The target is a plasmid stabilization protein from Hyphomicrobiales.

Target sequence: MPYELFYSAKALSDLEAILNHVALDSPRQARRWVAAIERRCALLCEFPELGVERSDVSPGLRIFPYRRAVIAYRIQMTRVRIVRVFYGGQDYSVLMEI

Starting minibinder: MEEVLEKFEEAKEKAERKAREIEEASPEERNEKLGEFQLAFADLLKEIKDYLTEEELREFPRRQSKMTTAEERIALLEELKEVFLERRQ

The predicted pose of the binder on its target:
């Protein structure tokens, strides 16, 4: 079954912040970074369980690293929901805490 | 040697190197190296997806995601090779 890809509002905000940061040096690099993230998210739709489960951080959480970014997502029925995109080596376990 | 087999072997060797790099990485780099392995692993699965069942395409990534050592990851890659070779016939 193909999985559908959804981004949370926080994940979209995370991506926008990262893109603005990268674009300060190079708008072309920013576009390449977006394409790479989109490719990784599409890969998760092909293999939803590829990312490491981190239920110790938050119930059902999975992570998929890409360079300095960490894509945090959950599987909900036939959907891959991107919940956050952390950047710069931040300790996402603290940032995900309720 | 068949072109598909050669591509599989190249992808498998790359994934094996990435698996070892995780254990060699500093704590600060370990997540990045894990992501590199996971990408190489997914690329390997794509090379042989026509030889795997839908269940296997779900189960292999699931099993990989729970592994913590290079030995475990390399053993999984060898299992994939065995499955591929059996089903090429």
């Amino acid at each position: 079954m193909p999985y559908e890809l959804f981004y949370s509002a926080k994940a979209l905000s995370d991506l926008e912040a990262i893109l603005n940061h990268v674009a300060l040096d190079s708008p072309r690099q920013a576009r390449r970074w977006v394409a790479a993230i989109e490719r990784r998210c599409a890969l998760l739709c092909e293999f939803p369980e590829l990312g490491v489960e981190r239920s110790d951080v938050s119930p059902g959480l999975r992570i998929f690293p890409y360079r300095r970014a960490v894509i945090a997502y959950r599987i909900q029925m036939t959907r891959v929901r991107i919940v956050r995109v952390f950047y710069g080596g931040q300790d996402y376990s603290v940032l995900m805490e309720i | 040697m068949e072109e598909v087999l050669e591509k599989f072997e190249e992808a498998k060797e790359k994934a094996e190197r990435k698996a070892r790099e995780i254990e060699e990485a500093s704590p600060e780099e370990r997540n990045e190296k894990l992501g590199e392995f996971q990408l190489a692993f997914a690329d390997l699965l794509k090379e042989i997806k026509d030889y795997l069942t839908e269940e296997e395409l779900r189960e292999f990534p699931r099993r990989q995601s729970k592994m913590t050592t290079a030995e475990e990851r390399i053993a999984l890659l060898e299992e994939l090779k065995e499955v591929f070779l059996e089903r090429r016939q």

Every structure and every verdict on binding here came from computation, and none was measured.

The first candidate was G35F+R58Y+R62K, and its predicted binding was far worse than that of the starting design, which remained the incumbent. In the binder's second helix, G35 had sat lightly against the target's F64 and P65. In the third, R58 had grazed target E49 while R62 formed a salt bridge with it. The mutant could not be placed reliably on the target. A phenyl ring may have been too much for a space occupied by glycine, but the three mutations could not be judged separately.

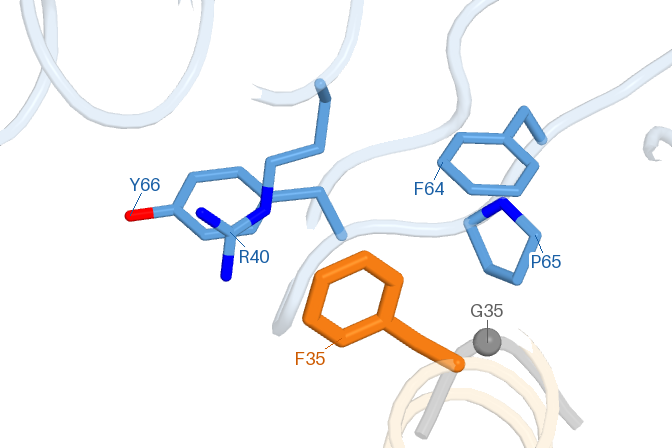
G35F beside target R40, F64, P65 and Y66, with the old side chain in gray, the new one in orange and target residues in blue. Here and below, any dashes link polar atoms that lie close in one sampled model; the text goes by what most predictions agree on, which may be fewer bonds.

With L39F, modelled binding rose, and this candidate became the incumbent. The leucine, in the binder's second helix, had rested against target R40. Phenylalanine reached R39 and L43 on the same target helix as well, and binder K46 settled closer to target E46. Arginine has a hydrocarbon stem and a flat charged head, both good partners for an aromatic ring, which probably explained why the larger residue suited this spot.

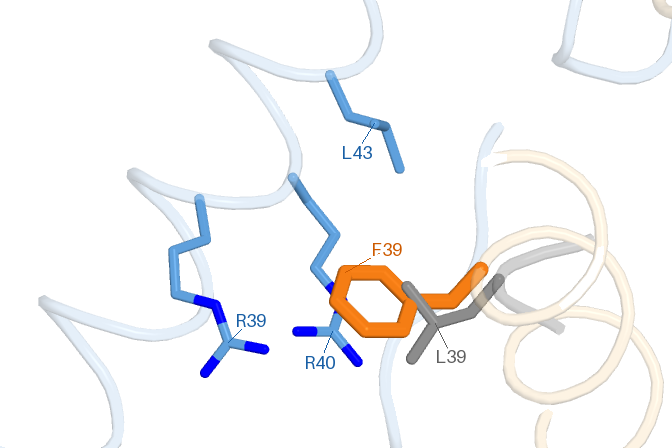
L39F with target R39, R40 and L43.

R62I was expected to weaken recognition of the target, and it was not kept. The binder's R62 had both leaned on E49, in a target loop, and paired with its negative charge. Isoleucine preserved the touch but could not make the salt bridge, suggesting that the charge was a useful part of this contact.

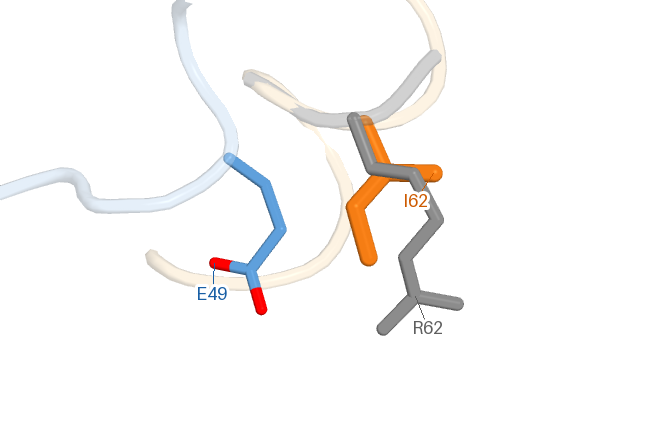
R62I with target E49.

Compared with the incumbent, P61L produced looser predicted binding and was set aside. Proline, in the binder's third helix, had nestled against target F47 and L50. Leucine kept both and also reached E49, so the contacts alone did not explain the decline. Perhaps the compact, rigid proline fitted better or helped shape its own helix.

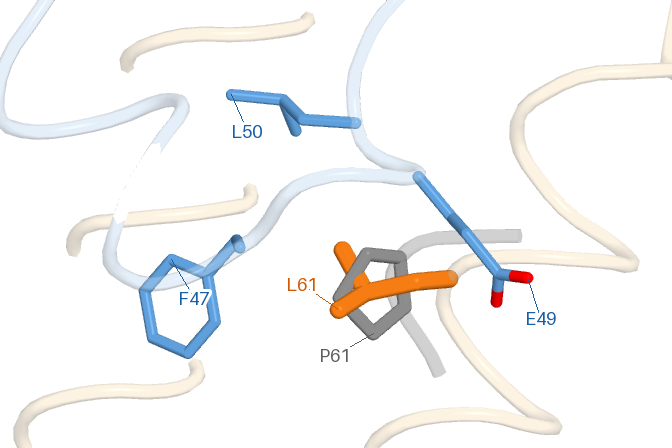
P61L with target F47, E49 and L50.

With E32K+F39D+K46R, the modelled complex formed less readily, so the incumbent stayed. Binder E32 had lain against target R67, whereas lysine, with the same charge as that arginine, hardly reached it. Aspartate at binder position 39 traded the ring's broad contact for a salt bridge to target R40. Arginine at position 46 did much as lysine had, touching target E46 and F47 and keeping the salt bridge to E46. The first two mutations were the likelier culprits, though this candidate isolated neither.

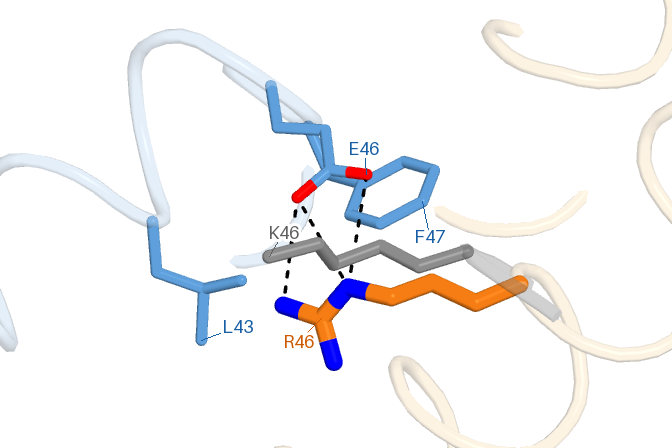
K46R with target L43, E46 and F47.

Next came M1D+G35E+S65Q, for which predicted binding fell sharply, and it was discarded. The binder's M1 had made no lasting contact, G35 had lain close to target F64 and P65, and S65, in the third helix, had skimmed the target's E49 to V52 loop and its R62. No dependable arrangement of the complex emerged. Longer side chains at either close approach could have caused crowding. This was another heavy loss involving G35, but again in company with other mutations.

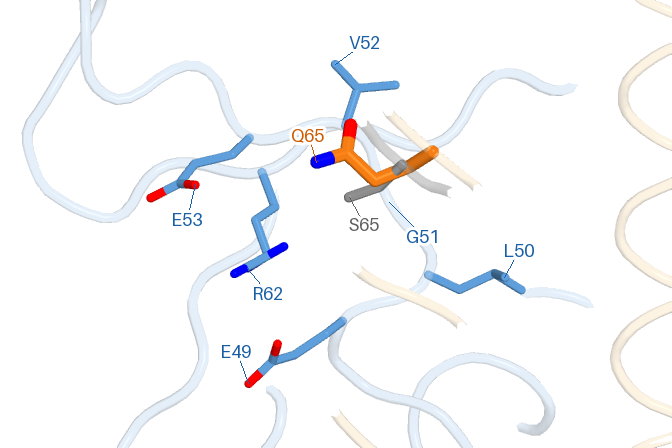
S65Q with target E49, L50, G51, V52, E53 and R62.

On trying F39N, binding dropped in the model, and phenylalanine stayed. Asparagine still touched target R40 and made a hydrogen bond to it, but it lost R39 and L43, while binder K46 drew back from its snug contact with target E46. A new polar bond apparently could not pay for the surface the ring had covered.

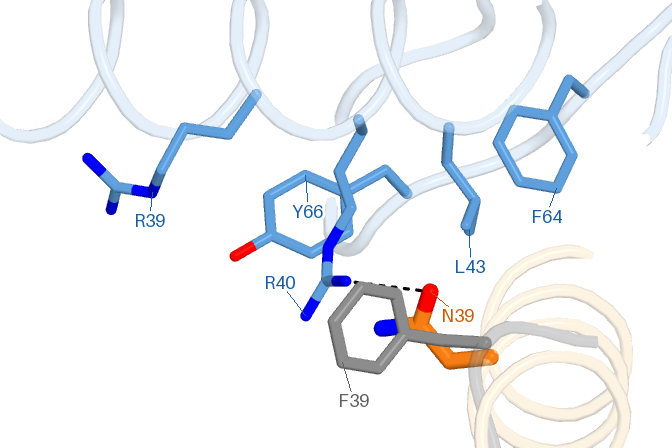
F39N with target R39, R40, L43, F64 and Y66.

K46L was predicted to improve recognition, and it joined L39F in the incumbent. The lysine, in the binder's second helix, had formed a salt bridge with target E46 and lain against F47. Leucine gave up the charge pair, kept F47 and added target L43. Exposed salt bridges often contribute little because water competes for both partners, so covering these neighboring hydrophobic side chains was plausibly the better use of the position.

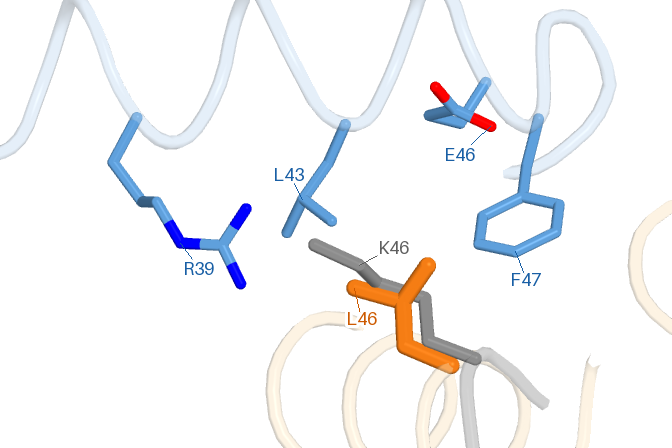
K46L with target R39, L43, E46 and F47.

Set against the new incumbent, A42G gave roughly equivalent computed binding and was not adopted. The alanine's methyl group, on the binder's second helix, had fitted against target L43, F47 and L50, which glycine only brushed. Binder Q38 also lost its hold on L50, including a backbone hydrogen bond. Meanwhile, binder F39 reached target F64 and binder L46 reached target E46, gains that may have offset the losses.

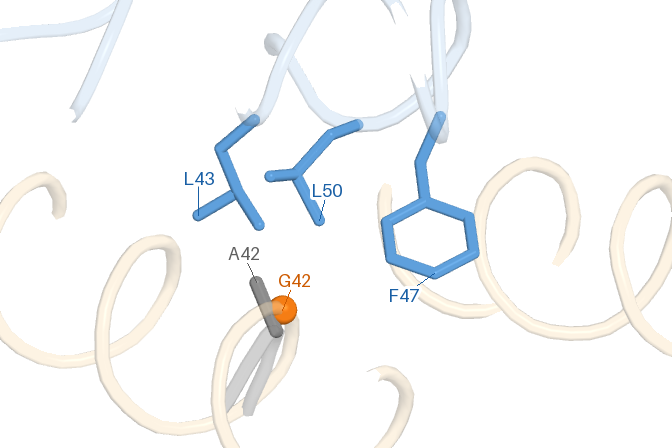
A42G with target L43, F47 and L50.

After L45T, the predicted complex formed far less readily, and leucine was retained. Both residues touched target F47 from the binder's second helix, and binder F41 even gained contact with target L50, so the contacts offered no clear explanation. Threonine is shorter, more polar and less comfortable in a helix, any of which could have mattered beside an aromatic ring.

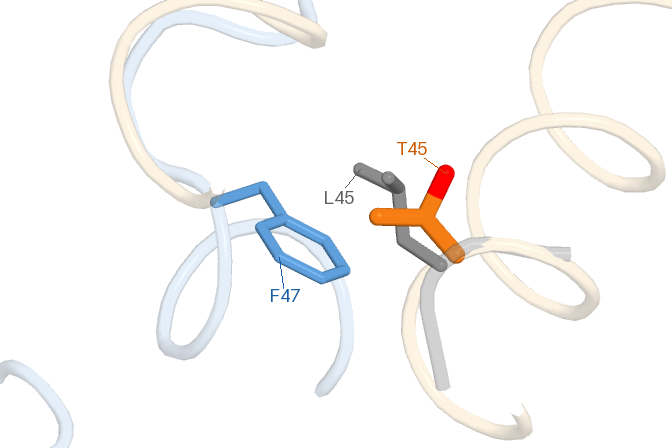
L45T with target F47.

For S65T, modelled binding held about level, leaving the incumbent in place. In that design, binder S65 made a hydrogen bond to the backbone of target E49. Threonine lost the bond and rested against target V52 instead. Elsewhere, binder R58 closed in on E49 and binder Q38 eased away from target L50. The serine's hydrogen bond thus appeared replaceable, at least by a small residue with a contact of its own.

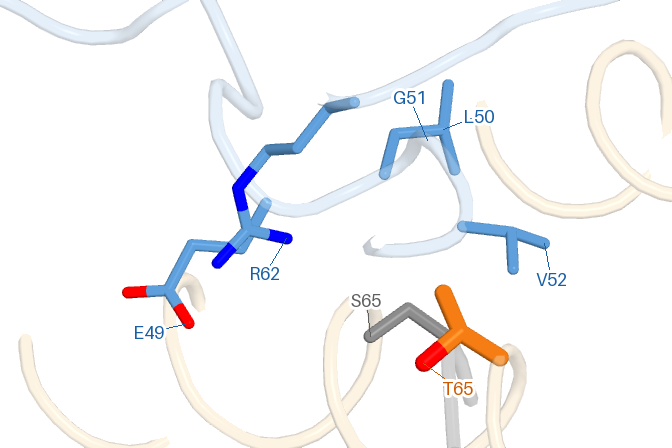
S65T with target E49, L50, G51, V52 and R62.

When E54M was tried, binding stayed about the same by prediction, and the mutation was not carried forward. The glutamate, in the binder's third helix, had only grazed the target's M1, and methionine found no stable partner. This position seemed too peripheral for a hydrophobic side chain to help.

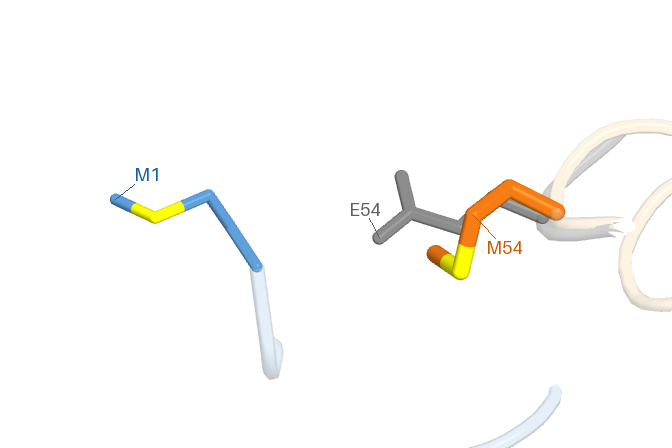
E54M with target M1.

L45M was expected to leave recognition essentially unaltered, so the incumbent stood. Methionine lay against target F47 as leucine had, and binder F41 picked up target L50. That same F41 contact had appeared with threonine, so it could hardly account for the different outcomes. More likely, position 45 needed a fairly long, nonpolar, helix-friendly side chain, which both leucine and methionine supplied.

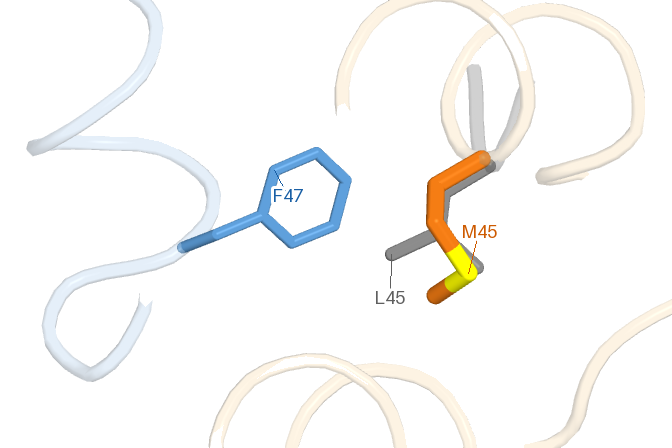
L45M with target F47.

Relative to the incumbent, S65F gave much looser predicted binding and was dropped. The binder's serine had been near enough to the target loop to hydrogen bond with the backbone of E49, and with phenylalanine there the model found no convincing way to seat the binder. Since threonine had been tolerated without that bond, bulk was the more probable problem. Crowding would also fit the earlier candidate containing S65Q.

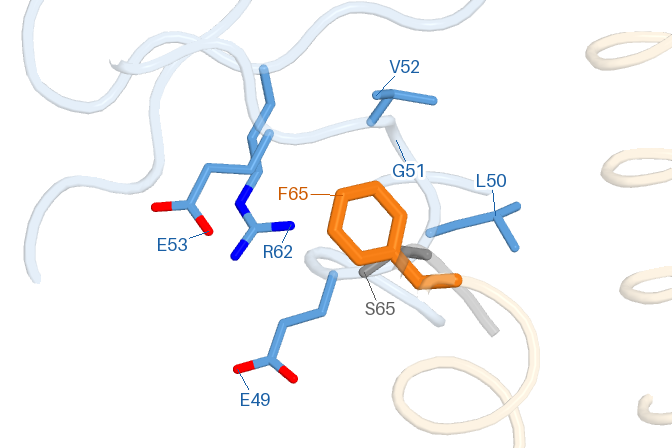
S65F with target E49, L50, G51, V52, E53 and R62.

With L57F, the complex was computed to form much less readily, and the incumbent was unchanged. Leucine, in the binder's third helix, had made only faint contact with target F47, while phenylalanine pressed directly against it. That apparent gain did not explain the outcome. The larger ring may have disturbed the other binder residues gathered around F47, or the fit between the binder's own helices.

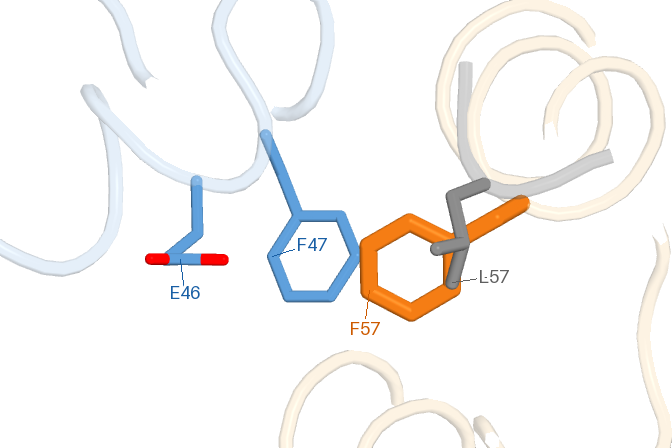
L57F with target E46 and F47.

The combination E32A+A42E+K49R made predicted binding far worse and was not kept. All three sites lay in the binder's second helix: E32 had touched target R67, A42 had faced target L43, F47 and L50, and K49 had formed a salt bridge with target E46. The mutant had no trustworthy bound position. Forcing a charged glutamate into the alanine's hydrophobic surroundings was the most obvious hazard, although the other mutations could have contributed.

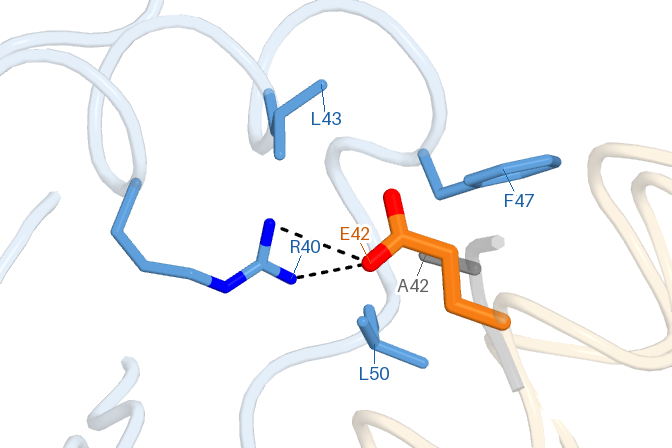
A42E with target R40, L43, F47 and L50.

Tried on its own, F39D sent modelled binding down steeply, and the incumbent kept its phenylalanine. Aspartate touched target R40 and formed a salt bridge with it, but abandoned R39 and L43. Binder A42 also lost target L50, and binder D43 lost a salt bridge to target R39, although binder F41 gained L50. Together with the leucine and asparagine variants, this suggested that broad coverage mattered more here than matching the arginines' charge.

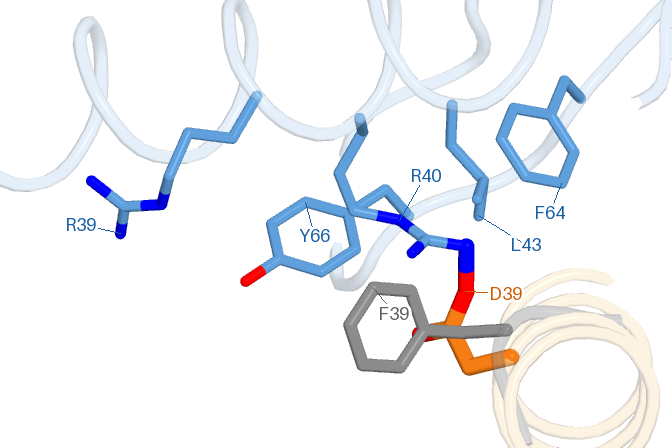
F39D with target R39, R40, L43, F64 and Y66.

Q38R was predicted to damage recognition severely, and it was discarded. The glutamine, in the binder's second helix, had lain against target L50 and F64 and made a hydrogen bond to the L50 backbone. With arginine, the binder's placement became too uncertain to read contacts from. A longer, charged side chain was probably hard to accommodate in this largely nonpolar spot.

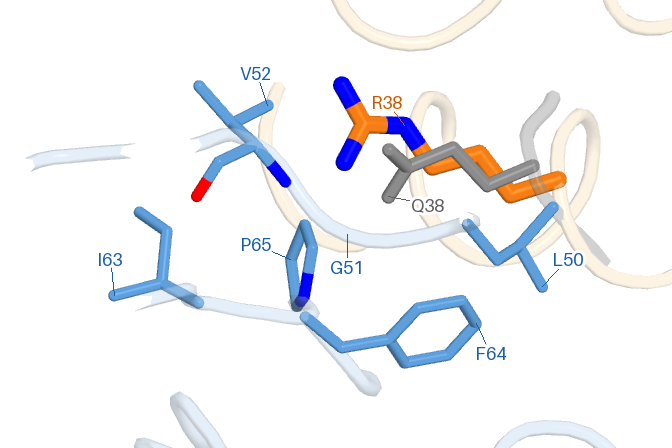
Q38R with target L50, G51, V52, I63, F64 and P65.

Compared with the incumbent, M1S+Q38L+L44V produced tighter predicted binding and took its place. Binder positions 1 and 44 had no sustained target contact before or after. Leucine at position 38 kept F64, on a target strand, but gave up L50 and the backbone hydrogen bond. Binder L34 gained contact with target V52, and binder F41 with target L50. In exchange, binder A42 lost L50, binder Q64 lost its hydrogen bond to the L50 backbone, and binder D43 lost its salt bridge to target R39. A shift toward hydrophobic contact was a plausible reason for the gain, but Q38L was never tested alone and could not take sole credit.

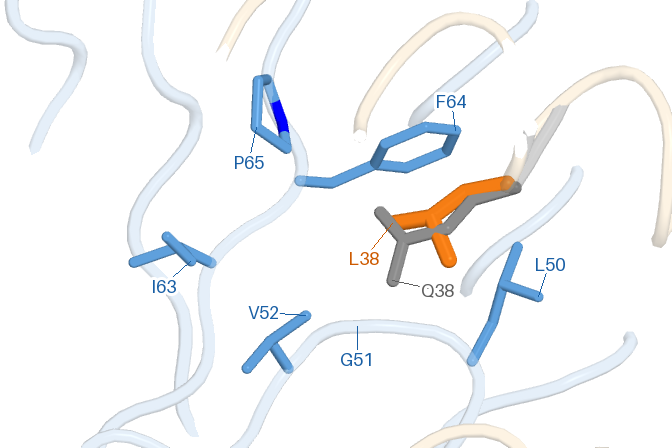
Q38L with target L50, G51, V52, I63, F64 and P65.

That candidate was the best overall. It carried M1S+Q38L+L39F+L44V+K46L, had a confidently modelled interface and was predicted to bind far better than the starting design.

Final minibinder: SEEVLEKFEEAKEKAERKAREIEEASPEERNEKLGEFLFAFADVLLEIKDYLTEEELREFPRRQSKMTTAEERIALLEELKEVFLERRQ

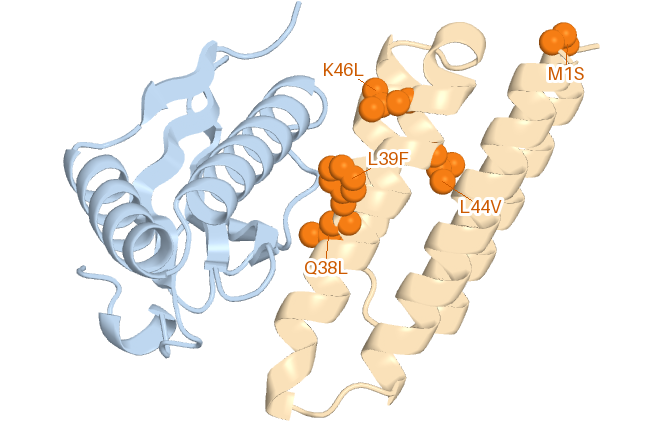
The whole final complex, with the target in pale blue, the binder in pale orange and side chains that differ from the start as orange spheres.

For this target, the predictions favored a binder that covered the hydrophobic surface formed by L43, F47, L50, V52 and F64. Target F47 was the hub, surrounded by binder A42, L45, L46, L57 and P61. Position 46 did better with leucine than lysine, position 45 accepted leucine or methionine, and position 42 tolerated alanine or glycine. Binder position 39 did best with an aromatic ring across target R39, R40 and L43. Binder L34, L38 and F41 extended the nonpolar face over target V52, F64 and L50, respectively.

Around that core, the predictions favored keeping the salt bridge from binder R62 to target E49. The best design also paired binder K49 with target E46 and set binder N31 and E32 against target P65 and R67, though none of these was tested alone. The changes to avoid were small polar or acidic residues at binder position 39, threonine at 45, arginine at 38, and extra bulk at 57, 61 or 65. Enlarging G35 or charging position 42 also looked risky, on the weaker evidence of combined mutations.